# Mutating a minibinder against a sigma factor region 4 domain protein

A proline set within a helix is the landmark of this binding site, its nonpolar ring lying among leucine, methionine and alanine side chains. It belongs to the target, an RNA polymerase sigma factor 70 region 4 type 2 domain-containing protein from Actinomycetes. The binder is an 83-residue design with two helices.

Target sequence: MSPEEFNRVFRAQLPMISAYLSRRVPISEVEDLASDLFEIAWSKKEQIPEGFELPWLYKTARYLVSNFHRKQSGRNGILARLAEPVAAPSAESIALADIELSDAFAGLIPAEREIISLWALEGLSNAEISKVLEMSENAAAIRLTRAKQKLKGLLNLENIQ

Starting binder: SERALAFLRHFRYPEARIVDQVEELQRGRFERTKEFLEENVGEENREAAERFLERARKELDKALDDLKRQAEKAFEKMADVVL

Here is the predicted structure of the unmutated complex.
Amino acid sequence: MSPEEFNRVFRAQLPMISAYLSRRVPISEVEDLASDLFEIAWSKKEQIPEGFELPWLYKTARYLVSNFHRKQSGRNGILARLAEPVAAPSAESIALADIELSDAFAGLIPAEREIISLWALEGLSNAEISKVLEMSENAAAIRLTRAKQKLKGLLNLENIQ
Amino acid sequence: SERALAFLRHFRYPEARIVDQVEELQRGRFERTKEFLEENVGEENREAAERFLERARKELDKALDDLKRQAEKAFEKMADVVL
């Protein structure tokens, strides 16, 4: 793959990738993580399956986000060492201004938030999602349907706490 | 339901803010590249640099438009789920 072809194929994704990262890390970190992502893509360009560049990018971006959060958790002390790193958008980043909405989205586990985001915000097909999340296409479809149903259920409950 | 409508409104605000932030970041990166080329390209290569920048600007505009379109599709998808 030539440098010109690489730039056309991968750099066209830079705004979408940046939005993906912005939902998971502070905006100040986005440019550096995106740069890291495209350096890895360049390094491994001969190993990226033709026609599967988009799932490959998001799978790698998930790794970088998870690594970023692991470093941040380690900086925050011993309790952070017990927490699992997550690559999903936080309920705080999506529904920061409304406690009820934060509670509804927080009612989804991180994996449910991530698969809904990949489907809605990143616009990925079930086939693409399955490659990003390293599961079968059927498993991705089932989990996406269940996550949507759970979200709808959480939002249709009248919770008075 | 009121809760679902509130969710859709608050889904849209953070997403619109993210799209605006990404656009600002990407256009800032483009402007830095433009300034670098304008300061470092000799007159012999000035026309070629200008053609490169115009092509790069058009590609960025298209990619940002695609992002905005996907954000609108995302809102429609979420509305279908929750309403």
């Amino acid at each position: 793959m030539s440098p010109e072809e690489f730039n056309r194929v991968f750099r066209a994704q830079l705004p979408m990738i940046s939005a993906y990262l912005s939902r998971r890390v502070p905006i100040s970190e986005v440019e550096d993580l995106a740069s890291d992502l495209f350096e890895i893509a360049w390094s491994k360009k001969e190993q990226i399956p033709e026609g599967f560049e988009l799932p490959w990018l998001y799978k790698t971006a998930r790794y970088l986000v998870s690594n970023f959060h692991r470093k941040q958790s380690g900086r925050n002390g011993i309790l952070a060492r017990l927490a699992e790193p997550v690559a999903a958008p936080s309920a705080e980043s999506i529904a920061l201004a409304d406690i009820e909405l934060s509670d509804a989205f927080a009612g989804l586990i991180p994996a449910e938030r991530e698969i809904i985001s990949l489907w809605a915000l990143e616009g990925l097909s079930n086939a693409e999602i399955s490659k990003v999340l390293e599961m079968s296409e059927n498993a991705a479809a089932i989990r996406l349907t269940r996550a949507k149903q759970k979200l709808k259920g959480l939002l249709n409950l009248e919770n008075i706490q | 339901s009121e809760r679902a409508l509130a969710f859709l409104r608050h889904f849209r605000y953070p997403e619109a803010r993210i799209v605006d932030q990404v656009e600002e970041l990407q256009r800032g990166r483009f402007e830095r590249t433009k300034e670098f080329l304008e300061e470092n390209v000799g007159e012999e290569n000035r026309e070629a640099a200008e053609r490169f920048l115009e092509r790069a600007r058009k590609e960025l505009d298209k990619a940002l438009d695609d992002l905005k379109r996907q954000a609108e599709k995302a809102f429609e998808k979420m509305a279908d789920v929750v309403l």

Nothing here is measured: the structures are predicted, and every effect on binding comes from a model's assessment of the interface. Each mutant is made from, and compared with, the best design so far, called the baseline.

## I18V

Binder I18, in helix 1, rests against target A19 and R23. Shortening it to valine leaves predicted affinity about the same. V18 keeps A19 but loses R23, and binder H10 and A74 give up target D98 and A120. These contacts appear dispensable, and the baseline stands.

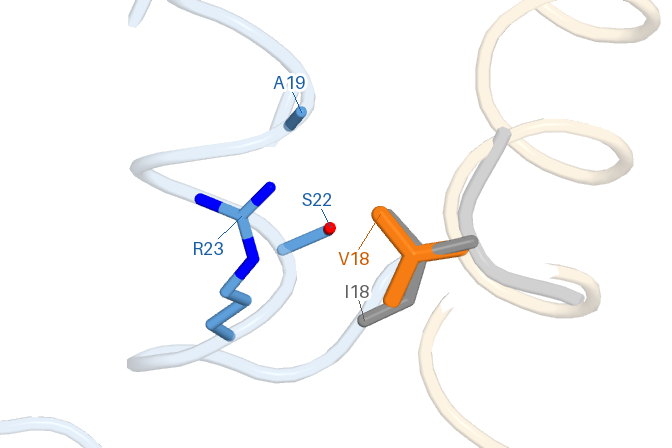
I18V beside target A19, S22 and R23, with the old side chain gray, the new one orange and target residues blue. Here and below, any dashes link polar atoms that lie close in one sampled model; only those that persist from model to model count as bonds in the text.

## Q26S

Further along helix 1, Q26 touches target L14 and hydrogen bonds to target S18. With serine here, predicted affinity hardly moves. S26 makes no lasting contact, and binder R3 and P14 lose target L155 and I94. Glutamine's hydrogen bond may merely replace one with water. The baseline keeps Q26.

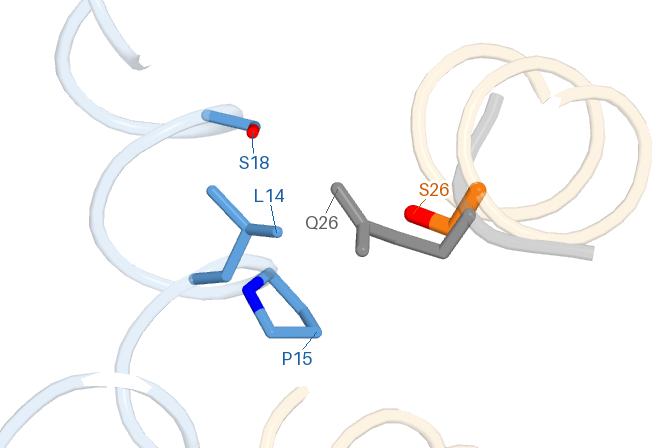
Q26S near target L14, P15 and S18.

## F7V

The ring of F7, early in helix 1, lies against target L101, L151 and L155. The valine mutant has lower predicted affinity and is set aside. V7 no longer reaches L151, and binder S1, R3 and H10 lose target N156, L155 and L101, respectively. Valine is probably too small to fill this leucine-lined patch and steady the neighboring residues.

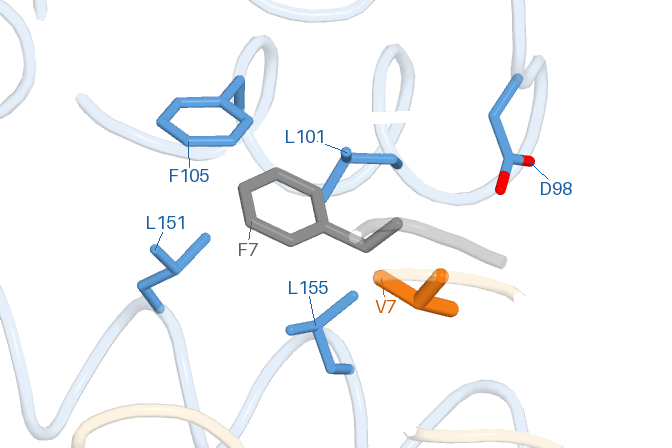
F7V with target D98, L101, F105, L151 and L155.

## R29Y

R29, in helix 1, sits close to another positive charge, target R11. Tyrosine makes no appreciable difference to predicted affinity, so arginine stays. Y29 removes the like-charge pairing but only grazes target E31. Perhaps the repulsion is mild, since flexible arginines can turn toward water.

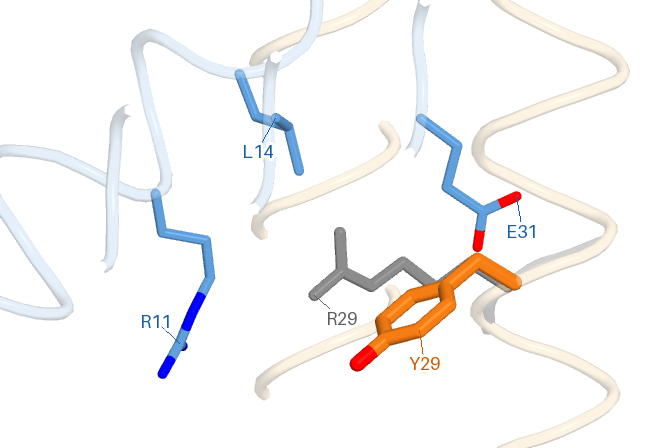
R29Y among target R11, L14 and E31.

## Q26L

The baseline still has Q26 against target L14, hydrogen bonded to target S18. Leucine gives higher predicted affinity, and this mutant becomes the baseline. L26 trades the hydrogen bond for contact with target P15 while keeping L14, although binder P14, Q21 and L25 lose target I94, I27 and E31. Serine also gave up that bond without any gain, so the benefit likely comes from covering nonpolar surface with a nonpolar side chain.

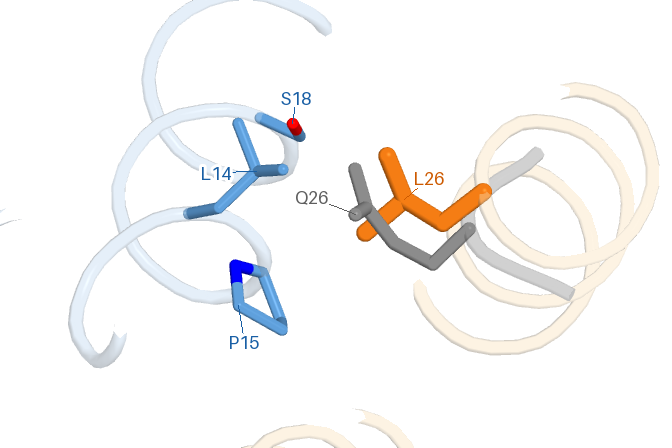
Q26L next to target L14, P15 and S18.

## H10A

In this baseline, H10 of helix 1 contacts target L96 and L101. Predicted affinity is essentially unchanged with alanine. A10 only brushes L101, suggesting that the histidine ring contributes little. The mutation is not carried forward.

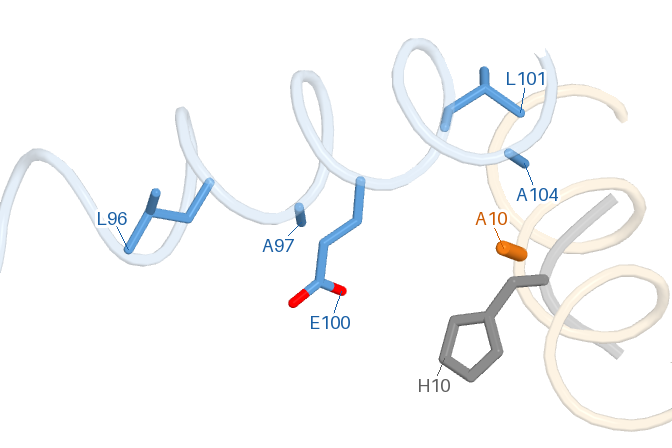
H10A with target L96, A97, E100, L101 and A104.

## G28A

G28 lies in helix 1 with no persistent target contact. The alanine mutant matches the baseline in predicted affinity and is not adopted. A28 does not engage the target either. Alanine generally suits helices better than glycine, but no such benefit shows at this interface.

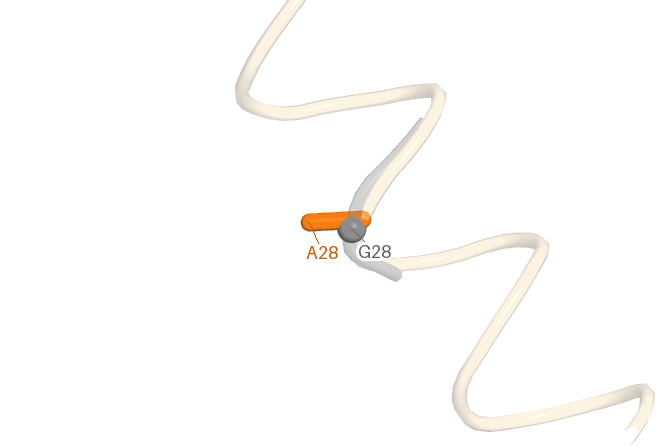
G28A, with no target residue close enough to draw.

## I18V with L26 in place

Binder I18 now touches only target A19. Valine again leaves predicted affinity about level. V18 retains A19, while binder F7 slips away from target L101. Either branched side chain seems adequate here, and I18 remains.

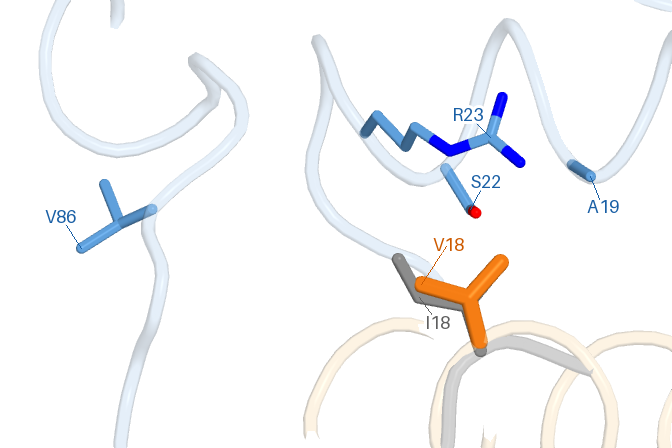
I18V near target A19, S22, R23 and V86.

## A56L

A56, in helix 2, has no regular partner on the target. Enlarging it to leucine brings no clear change in predicted affinity. L56 reaches target R11, and binder P14 and A63 pick up target I94 and A12. More contact need not help, perhaps because leaning on an arginine buries little nonpolar surface. Alanine stays.

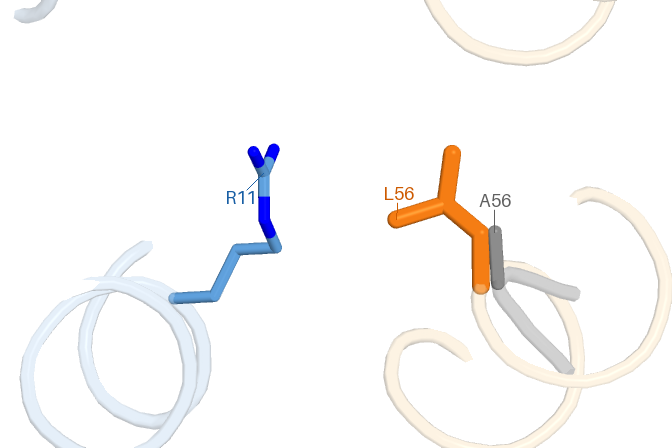
A56L beside target R11.

## P14N

Binder P14 sits within helix 1 and has no stable target contact in the baseline. Predicted affinity is higher with asparagine, and the new baseline carries both N14 and L26. N14 has no stable contact either, so contacts do not explain the gain. Proline lacks the backbone NH used in helical hydrogen bonding, and replacing it may let the helix sit more favorably.

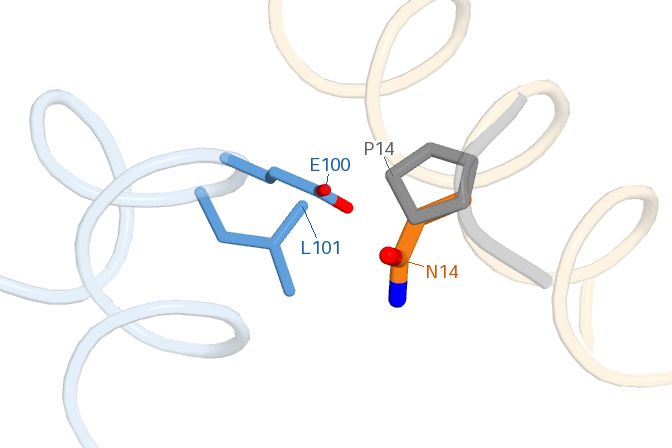
P14N near target E100 and L101.

## E15Q

Next along helix 1, E15 forms a salt bridge with target R23 and lies against target L121. Neutral glutamine yields similar predicted affinity. Q15 hydrogen bonds to R23 and keeps L121, while binder M78 loses target A120. A polar partner for R23 apparently suffices without the charge. The baseline retains E15.

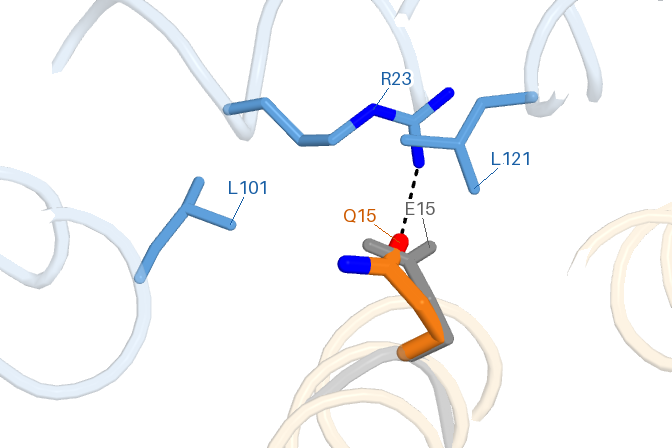
E15Q with target R23, L101 and L121.

## A4G

A4, near the start of helix 1, skims target L155. Removing its methyl group has little effect on predicted affinity. G4 has the same marginal contact, suggesting that the methyl adds little. The baseline is unaltered.

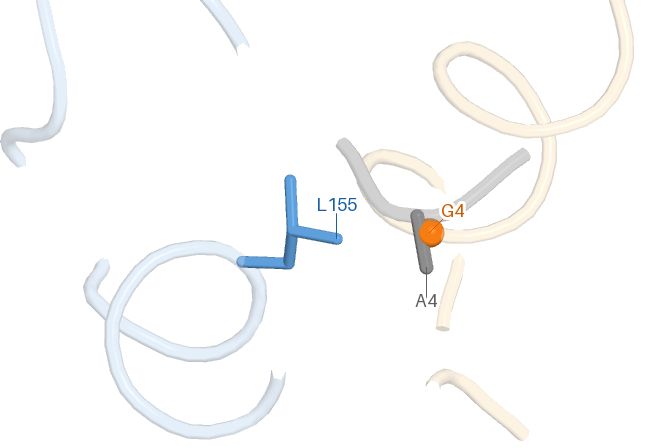
A4G beside target L155.

## S1Q

At the binder's N terminus, S1 hydrogen bonds to target N156 and the backbone of target L155. Predicted affinity holds steady with glutamine. Q1 loses those bonds and scarcely meets N156; bonds at a mobile chain end are probably worth little. Serine is kept.

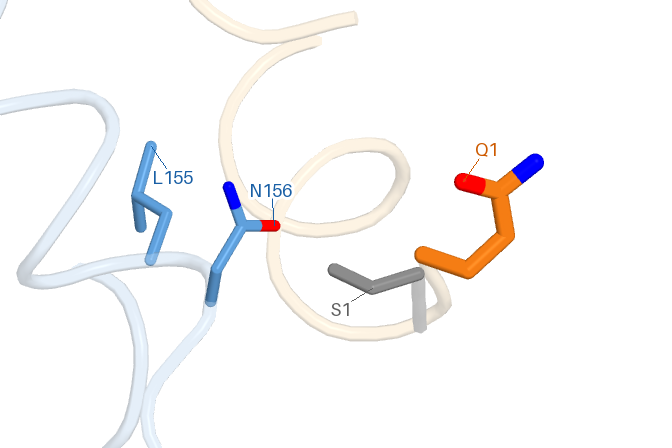
S1Q near target L155 and N156.

## V22Q

V22, in helix 1, nestles against target P15, S18 and A19. Glutamine results in lower predicted affinity, so valine stays. Q22 hydrogen bonds to target S18 and S22 and still touches A19, but loses P15, while binder L25 loses target V30. The new bonds probably cannot repay the lost nonpolar fit and the cost of stripping water from an amide.

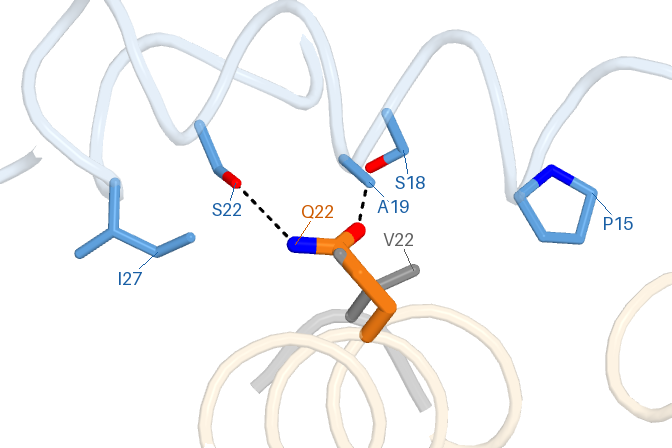
V22Q among target P15, S18, A19, S22 and I27.

## M78I

Late in helix 2, M78 contacts target I116 and A120. Isoleucine is comparable in predicted affinity and is not taken forward. I78 keeps only A120, so methionine's reach to I116 seems optional.

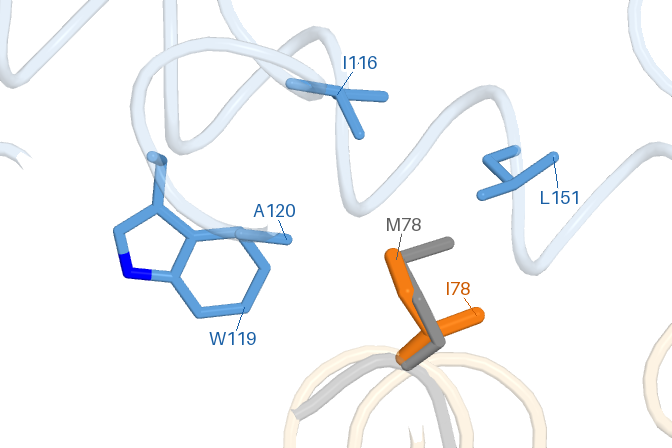
M78I with target I116, W119, A120 and L151.

## F11M

F11, in helix 1, leans on target L121. For the methionine mutant, predicted affinity is much the same. M11 makes only glancing contact with L121, and binder K77 loses target A120. An aromatic ring looks unnecessary here, though the baseline keeps it.

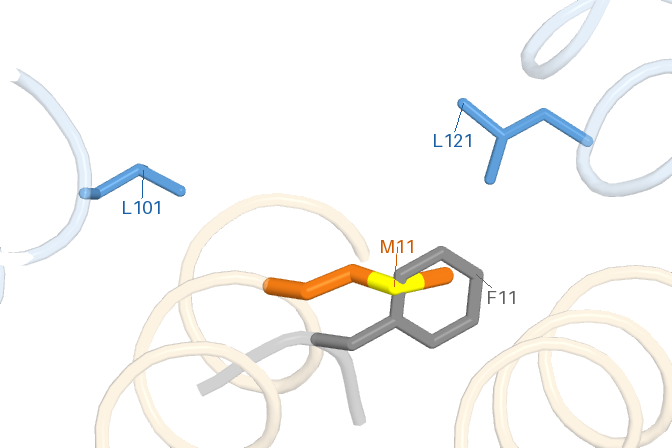
F11M near target L101 and L121.

## What this target wants from a binder

The best design is P14N/Q26L, with a confidently modelled interface and far higher predicted affinity than the start.

Final binder: SERALAFLRHFRYNEARIVDQVEELLRGRFERTKEFLEENVGEENREAAERFLERARKELDKALDDLKRQAEKAFEKMADVVL

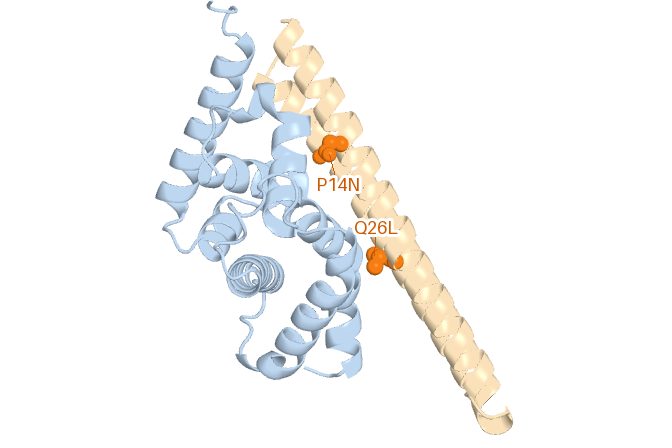
The final complex, with the target pale blue, the binder pale orange and side chains that differ from the start as orange spheres.

The predictions favor nonpolar side chains on two patches. Around target L14, P15 and A19, they favor compact valine at binder position 22 and leucine at 26. Against target L101, F105, L151 and L155, they favor a large hydrophobic residue such as phenylalanine at 7. At binder position 14, asparagine is preferred to proline, possibly for backbone reasons.

Helix 2 adds modelled support, with A63, L64 and L67 around target P15, Q70 and K77 hydrogen bonding to the backbone of target A120 and W119, and V82 against target L151 and L155. These binder positions remain untested. Positions 1, 4, 10, 11, 15, 18, 28, 29, 56 and 78 tolerate the substitutions tried.

The predictions argue against shrinking binder F7, placing proline at 14, or trading nonpolar contact with target P15 for hydrogen bonds to the nearby serines.